# Side-Chain Substitutions in a Minibinder Directed at L-Dopachrome Isomerase

The target was a bacterial L-dopachrome isomerase.

Target sequence: MIYERTDFMPFIDVKTNVAFSKEKADELMKELSGSLKAIGKSETYVMCAVNDALKMRFQGSDEPTAIVEVKLLGKGTKDGYAKVTENICGIMQSYGVEGKRCYVKYDEVEHWGMDSFMF

Starting binder sequence: GRMRVIELLDELIRILRRYMPEASPNNRGFANIIIQVLEGAKKADKKKMIRYSKLAIDMLEVLIESAPEKYAKQMRKTIKELKKALKEYENQ

Predicted complex (target, then binder):
């Protein structure tokens, strides 16, 4: 049984209405990619992006909110995703988005390429 | 040349397949991805064989950081030979 997030080449895409300086966005991205080490993942092939200052509403307001999309090659387990979700929510909270206003979703992708090679 | 590179790519595939049954789920999946790159390299033309072999080496060096020493040692030895074979092949 696979209980870890089995994510190869993950892309972590943050979408939020909070505005960040370049420095804060860089710090956030480093924390997000580093959070995968806690579940045994090397960050070598992790890609992160921050799409900040978006026009967003959740629960009837434009208070700080986010969705963190994790695209990965392969399949994870709910237990592995739960651990990653806890870590991501904690990180986002330290950057101004309450856990109850932060979605985390996982897209399990079958086809992925790099360096002109298809995995 | 080409035959020597293929021999070393096959050796890496064999090492990975011996490791996979005892690997963690994460490392088993990563090993499988590396095998796909190695198999792709074997079927490619010279330029792509060299490129994909180098990609596989980079990925193997990441896997080695958490693999048991008995497999890591075999992989490091074969990687060293593969790097040499790739340099020789590239210059032909």
């Amino acid at each position: 049984m696979i209980y870890e997030r089995t994510d190869f080449m993950p892309f972590i895409d943050v979408k939020t209405n909070v505005a960040f300086s370049k420095e804060k966005a860089d710090e956030l991205m480093k924390e997000l990619s580093g959070s995968l080490k806690a579940i045994g993942k090397s960050e070598t092939y992790v890609m992160c992006a921050v799409n900040d200052a978006l026009k967003m509403r959740f629960q009837g307001s434009d208070e700080p909110t986010a969705i963190v999309e994790v695209k990965l090659l392969g399949k994870g387990t709910k237990d592995g995703y739960a651990k990653v979700t806890e870590n991501i929510c904690g990180i986002m909270q330290s950057y101004g988005v309450e856990g109850k206003r932060c979605y985390v979703k996982y897209d399990e992708v079958e086809h992925w390429g790099m360096d002109s090679f298809m995995f | 040349g080409r035959m020597r590179v293929i021999e070393l790519l096959d050796e890496l595939i064999r090492i990975l397949r011996r490791y996979m049954p005892e690997a963690s789920p994460n490392n088993r999946g990563f090993a499988n991805i590396i095998i796909q790159v190695l198999e792709g390299a074997k079927k490619a033309d010279k330029k792509k064989m060299i490129r994909y072999s180098k990609l596989a080496i980079d990925m193997l060096e990441v896997l080695i950081e958490s693999a048991p020493e008995k497999y890591a040692k075999q992989m490091r030895k074969t990687i060293k030979e593969l790097k040499k074979a790739l340099k020789e092949y590239e210059n032909q």

Every structure and every effect on binding described here came from computation rather than experiment.

## Contacts around the target's Phe117 and Phe119

The first trial put arginine in place of the binder's Val37 and methionine in place of Leu55. Val37, in helix 2, had packed against the target's Phe117 and Phe119, while Leu55, in helix 3, had grazed Met114, Asp115 and Phe117. The pair likely made a far looser binder than the parent, meaning the best design so far. No reliable pose emerged, perhaps because arginine brought a long, charged side chain against two aromatic rings.

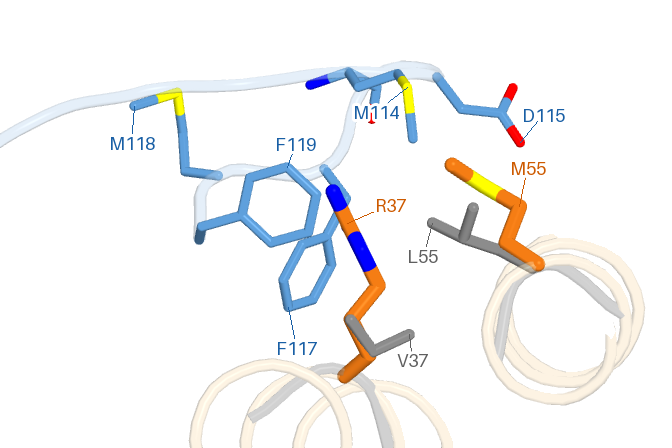
Arg37 and Met55 laid onto the parent's pose near target Met114, Asp115, Phe117 and Phe119, with old side chains gray, new ones orange and target residues blue. Each close-up shows one of several predicted models, with close polar atoms joined by dashes; only those that persist from model to model count as bonds in the text.

The second trial placed leucine at Tyr52 and asparagine at Asp58, both in helix 3. Tyr52 had hydrogen-bonded to the backbone of the target's Ser116 and rested on Phe117, and Asp58 had brushed Tyr45. The variant was predicted to bind about equally well. Leu52 kept the packing without the hydrogen bond, suggesting that this bond was dispensable, and Asn58 stayed marginal.

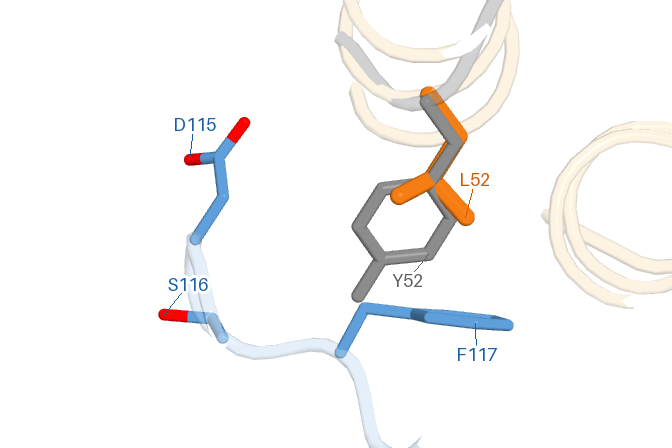
Leucine in place of Tyr52, beside target Asp115, Ser116 and Phe117.

The third trial revisited that contact with the target's Ser116 and Phe117, using tryptophan in place of Tyr52. Predicted affinity increased, and the variant became the parent. Trp52 hydrogen-bonded to the backbone of Asp115 and packed on both Ser116 and Phe117. Its broader ring probably covered more of this loop while still offering a hydrogen-bond donor.

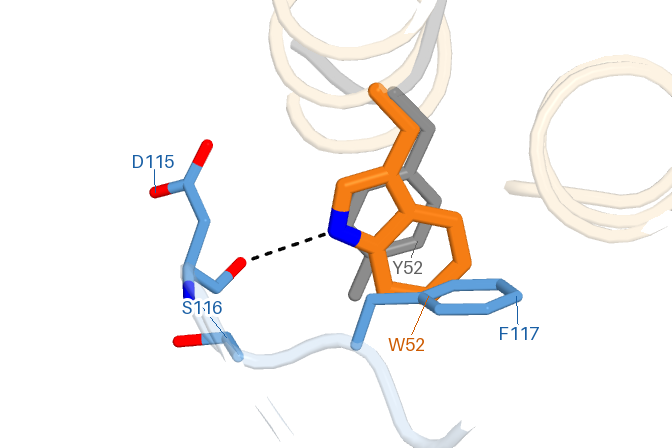
Tryptophan in place of Tyr52, beside target Asp115, Ser116 and Phe117.

## The surface from Glu4 and Phe8 to Phe119

The fourth trial combined proline in place of Arg28, which lay against the target's Glu4, with isoleucine in place of Met59, which packed on Tyr45 and Phe119. According to the prediction, the binder became worse at holding the target. Pro28 scarcely reached Glu4, and Ile59 exchanged Phe119 for Phe8. The binder's Phe30 also lost Tyr45, and its Asn26 shifted a backbone contact from target Gly40 to Ile39. The shorter, branched isoleucine may have unsettled the neighbouring packing.

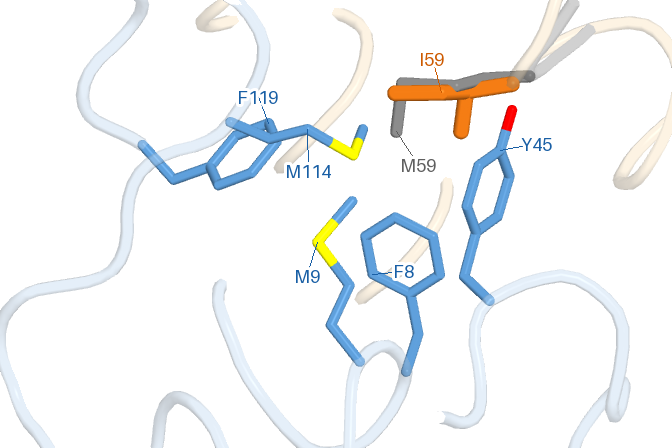
Isoleucine in place of Met59, among target Phe8, Tyr45 and Phe119.

The fifth trial tested methionine alone in place of Leu55, at the fringe of the target's Met114, Asp115 and Phe117. Computed binding stayed put, although Met55 packed on Met114 and Phe117 and the binder's Arg51 gained a hydrogen bond to Ser116. This tolerance pointed to Arg37 as the likelier cause of the first trial's result.

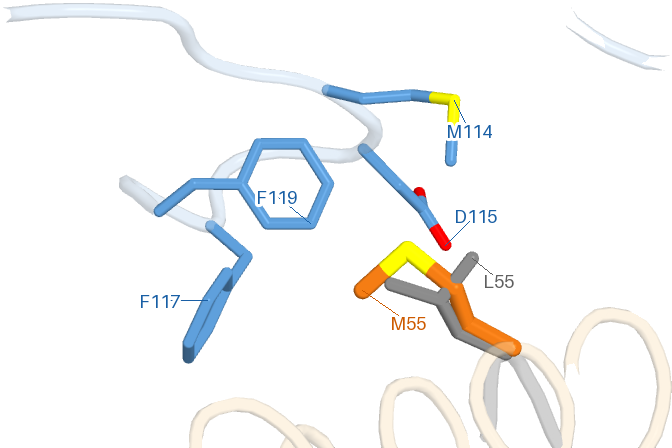
Methionine in place of Leu55, near target Met114, Asp115, Phe117 and Phe119.

In the sixth trial, methionine stood in place of Ile33, a helix 2 residue packed against the target's Phe8 and Phe119. The binder was likely neither tighter nor looser. Met33 kept both partners and reached Met9 and Leu73, but its flexibility may have offset the extra reach.

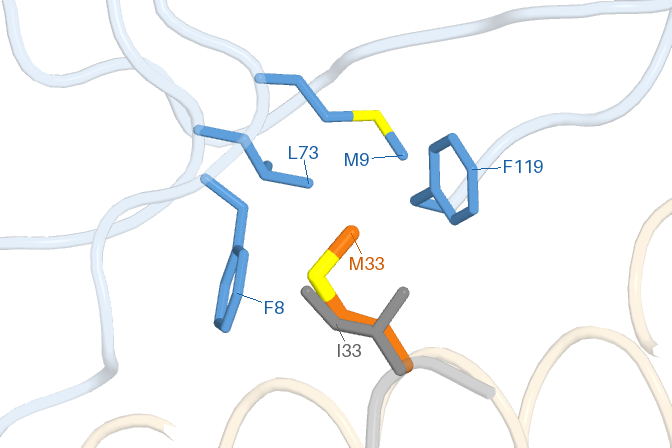
Methionine in place of Ile33, among target Phe8, Met9, Leu73 and Phe119.

The seventh trial again put proline in place of Arg28, beside the target's Glu4, now with leucine in place of Val37, against Phe117 and Phe119. The variant was expected to bind about as well as the parent. Pro28 had no lasting contact, Leu37 retained only Phe117, and the binder's Asn26 lost its hydrogen bond to Lys41. With Pro28 tolerated here, Ile59 became the more probable liability in the fourth trial.

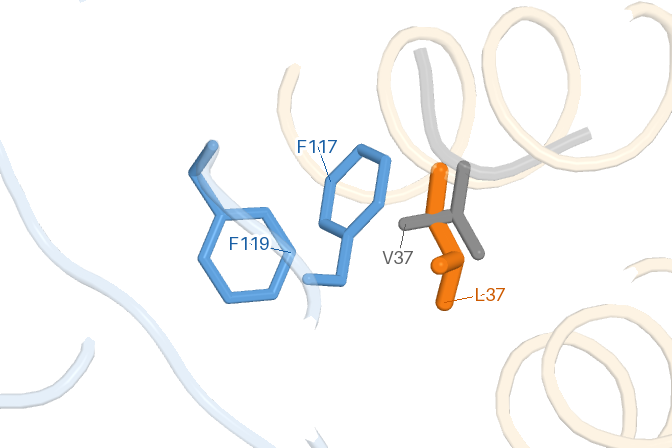
Leucine in place of Val37, beside target Phe117 and Phe119.

The eighth trial introduced arginine in place of Phe30, whose ring packed on the target's Phe8 and Tyr45, and alanine in place of the lightly engaged Leu55. Predicted affinity decreased sharply, and the complex could not be modelled with confidence. A charge in an aromatic cluster was a plausible cause, although the truncation at position 55 may have contributed.

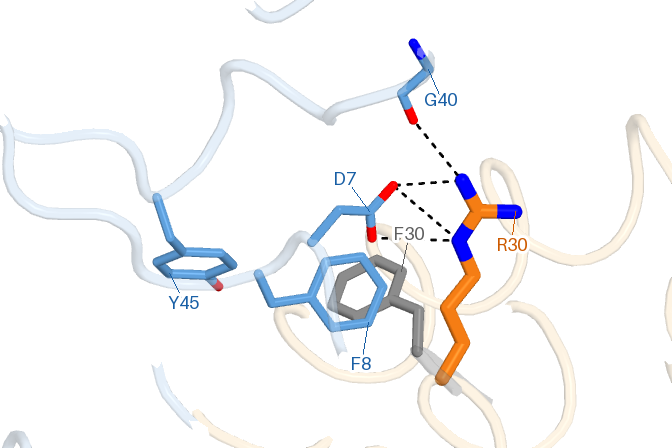
Arginine in place of Phe30, near target Phe8 and Tyr45.

The ninth trial used valine in place of Arg28, next to the target's Glu4, and phenylalanine in place of Leu55, at the edge of Met114, Asp115 and Phe117. The prediction left the binder no better or worse at holding the target. Val28 made no persistent contact, whereas Phe55 packed on Met114, Asp115 and Phe119. Position 55 apparently accepted large nonpolar side chains without clear benefit.

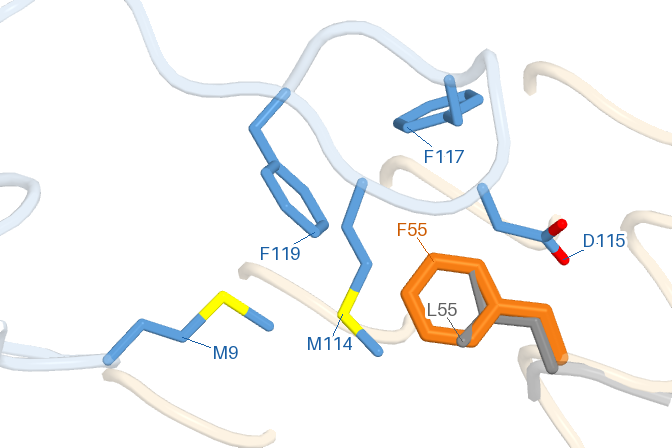
Phenylalanine in place of Leu55, near target Met114, Asp115 and Phe119.

## Polar contacts and the binder's outer positions

The tenth trial paired proline in place of Val37, on the target's Phe117 and Phe119, with lysine in place of Arg51, which packed on Asp115 and formed a salt bridge with it. Modelled binding stayed level. Both new residues preserved the old contacts, while the binder's Gln36 settled onto both phenylalanines and Leu55 onto Phe117. Lysine presumably sufficed because it kept the positive charge.

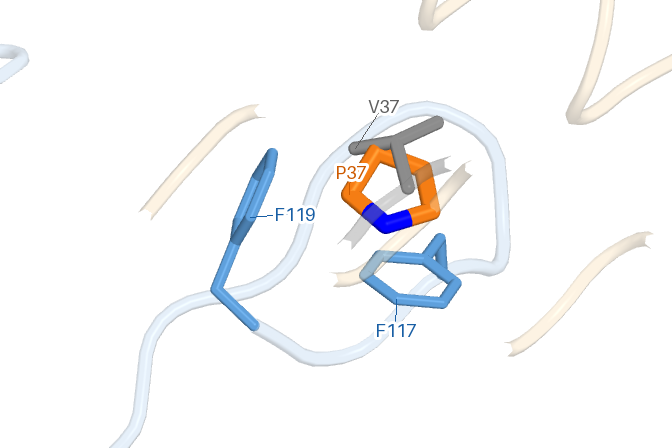
Proline in place of Val37, beside target Phe117 and Phe119.

The eleventh trial put alanine in place of Lys77, a helix 4 residue with no regular target partner. This likely made the binder neither tighter nor looser. Ala77 also lay outside the interface, which would explain the indifference.

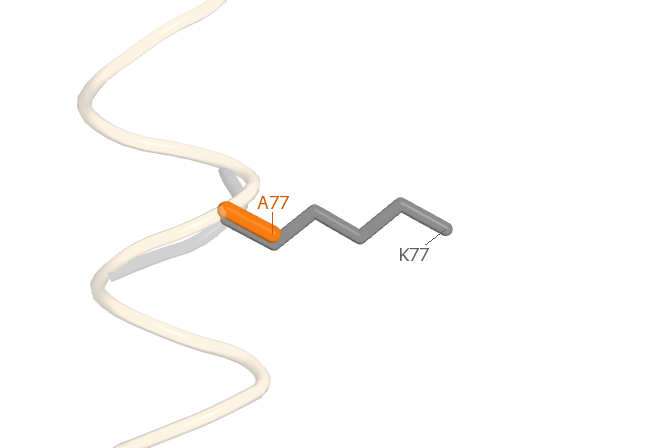
Alanine in place of Lys77, with no target residue close enough to be drawn.

The twelfth trial placed threonine at Asn26 and aspartate at Arg51. Asn26 had hydrogen-bonded to the target's Lys41 and the backbone of Gly40, and Arg51 had paired with Asp115. The variant was predicted to bind much worse and had no dependable pose. Aspartate would have faced a like charge at Asp115, though the shorter reach of threonine could also have mattered.

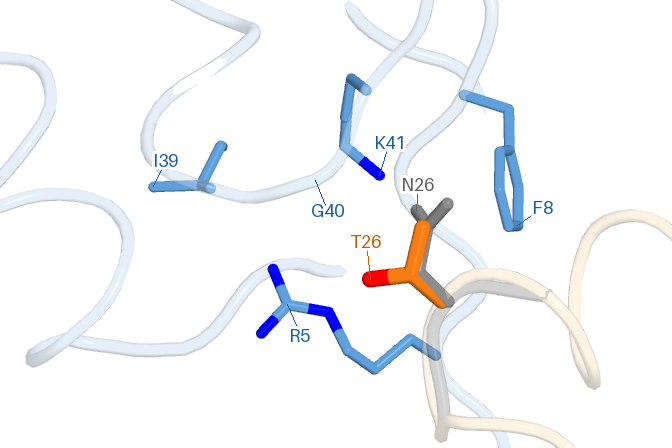
Threonine in place of Asn26, laid onto the parent's pose near target Gly40 and Lys41.

## Helix 2 and the loops flanking it

The thirteenth trial brought leucine in place of Ile33, against the target's Phe8 and Phe119, and lysine in place of Gln36, which only skimmed Phe117 and Phe119. Predicted affinity increased, and both substitutions passed into the parent. Leu33 added Leu73 to its partners, while Lys36 remained peripheral. Leucine may have fitted this nonpolar patch better, but Met33 had reached Leu73 without a gain, and neither substitution was tested alone.

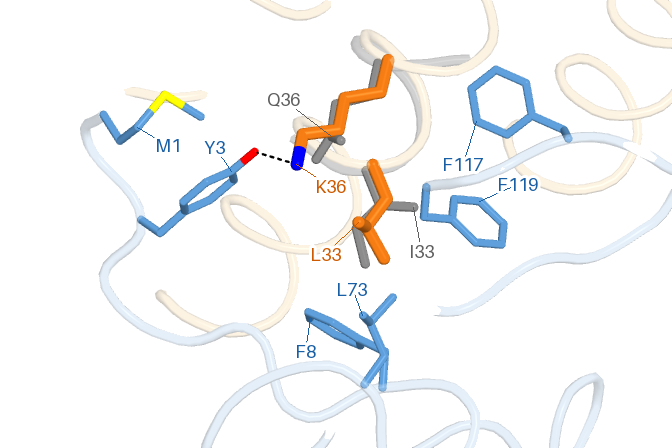
Leucine in place of Ile33 and lysine in place of Gln36, near target Phe8, Leu73, Phe117 and Phe119.

The fourteenth trial combined histidine in place of Asn32, which had no stable target contact, with phenylalanine in place of Arg51, the partner of the target's Asp115. According to the prediction, the binder became far worse at holding the target, and its placement was uncertain. Phenylalanine could not form the salt bridge, making it the likelier cause.

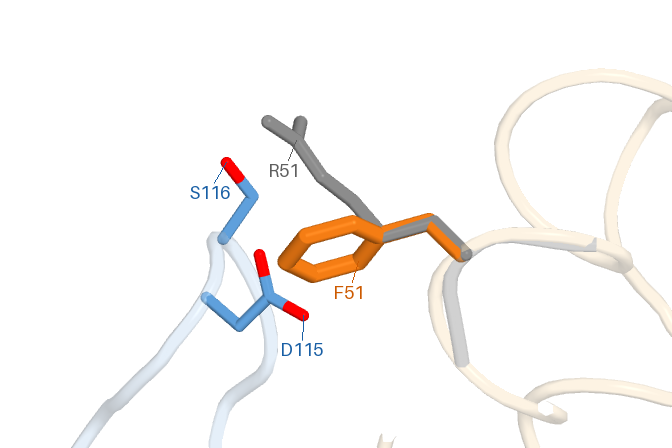
Phenylalanine in place of Arg51, laid onto the parent's pose near target Asp115 and Ser116.

The fifteenth trial put leucine in place of Gly29, which lay just within reach of the target's Arg5 and Phe8. Computed binding went down. Leu29 packed on Thr6 instead, and its bulk may have prevented the close approach that glycine allowed between helix 2 and this loop.

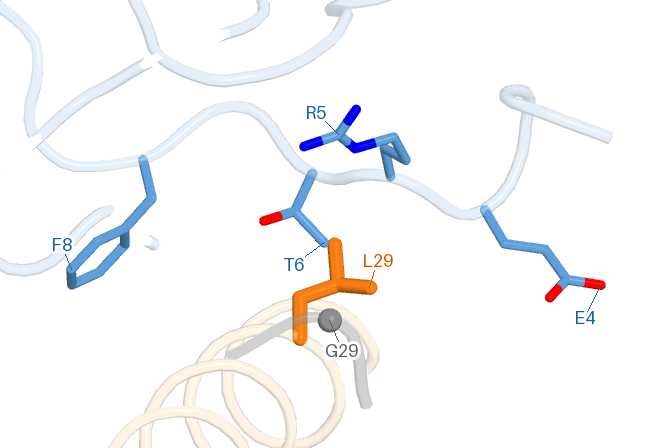
Leucine in place of Gly29, near target Arg5, Thr6 and Phe8.

The sixteenth trial tested proline alone in place of Val37, against the target's Phe117 and Phe119. This likely made a tighter binder, and it was carried forward. Pro37 kept both contacts, and the binder's Lys36 came to rest on Phe117. Farther along the helix, Pro25 formed a backbone-to-backbone hydrogen bond with target Arg5, and Arg28 bonded to the backbone of Tyr3. Proline may have subtly reseated helix 2. Its neutral showing in the tenth trial, with Lys51 and without Leu33 and Lys36, suggested that the benefit depended on context.

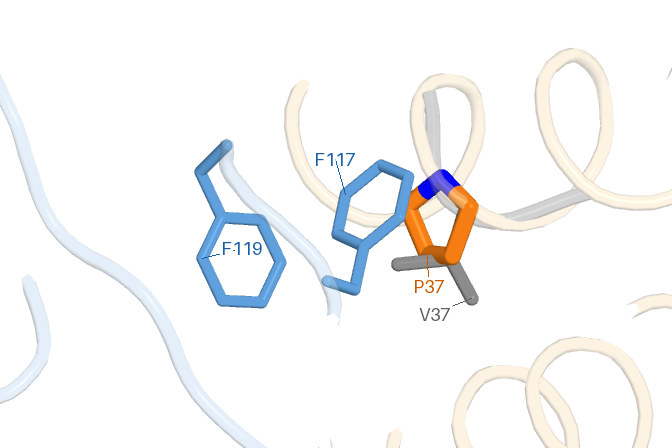
Proline in place of Val37, against target Phe117 and Phe119.

The seventeenth trial set methionine in place of Phe30, on the target's Phe8 and Tyr45, and tyrosine in place of Arg51, opposite Asp115. The variant was expected to bind far worse, and no trustworthy pose was found. It had given up both an aromatic ring and a salt bridge, and their contributions could not be separated.

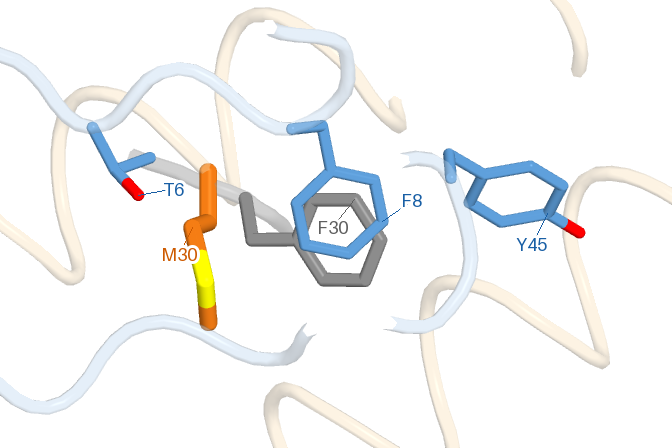
Methionine in place of Phe30, near target Phe8 and Tyr45.

The eighteenth trial introduced glutamate in place of Asn26, which in this parent leaned on the target's Arg5 and hydrogen-bonded to Lys41. Predicted affinity was maintained. Glu26 formed salt bridges with both residues and packed on Lys41, but it also approached Asp7, whose like charge may have cancelled the advantage.

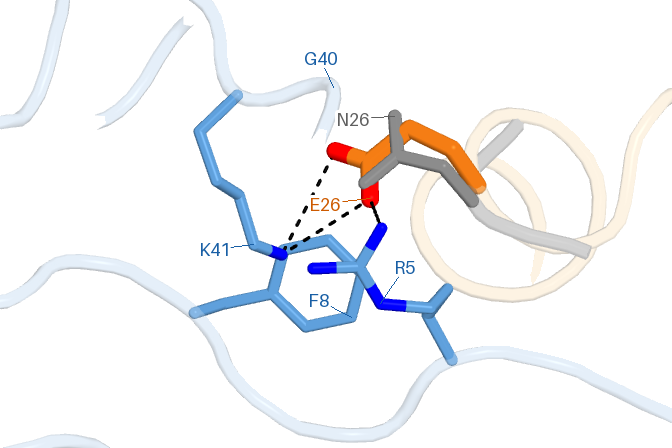
Glutamate in place of Asn26, near target Arg5 and Lys41.

The nineteenth trial put arginine in place of Asn32, by then hydrogen-bonded to the target's Glu4, and leucine in place of Lys48, which had no consistent contact. According to the prediction, the binder became better at holding the target, and both substitutions were kept. Arg32 packed on Glu4 and formed a salt bridge with it, while Leu48 only brushed Ser116. The charge pair was the more evident explanation, though it was not isolated.

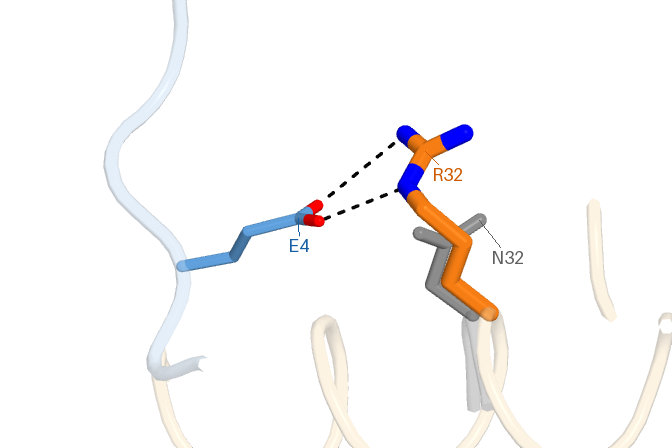
Arginine in place of Asn32, beside target Glu4.

## The interface as a whole

That variant was the best overall, carrying Arg32, Leu33, Lys36, Pro37, Leu48 and Trp52. It was predicted to bind far better than the starting design, with a confidently modelled interface.

Final binder sequence: GRMRVIELLDELIRILRRYMPEASPNNRGFARLIIKPLEGAKKADKKLMIRWSKLAIDMLEVLIESAPEKYAKQMRKTIKELKKALKEYENQ

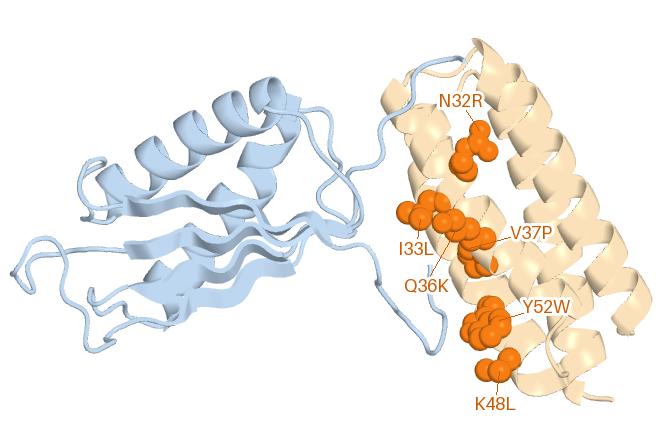
The final complex, with the target pale blue, the binder pale orange and side chains that differ from the start shown as orange spheres.

The predictions favored a nonpolar centre laid across the target's Phe8, Tyr45, Leu73, Phe117 and Phe119. On helix 2, the binder supplied an aromatic ring at position 30, leucine at 33 and a compact residue at 37, preferably proline once Leu33 and Lys36 were present. On helix 3, tryptophan at 52 covered the loop from Asp115 to Phe117, methionine at 59 spanned Tyr45 and Phe119, and Val62 met Thr44. Position 55 accepted leucine, methionine or phenylalanine.

Around this centre, the predictions favored positive charges facing the target's acids: arginine or lysine at binder position 51 for Asp115, and probably arginine at 32 for Glu4. Asparagine or glutamate at 26 suited the target's Lys41, and the binder's Pro25 and Arg28 secured the backbone at Arg5 and Tyr3.

The predictions argued against bulk at binder position 29 and, from paired substitutions only, against arginine at 37, isoleucine at 59, replacing Phe30 and removing the positive charge at 51. Additional contacts alone often left predicted binding unchanged, so the favored side chains appeared to be those that matched the local shape and charge without disturbing their neighbours.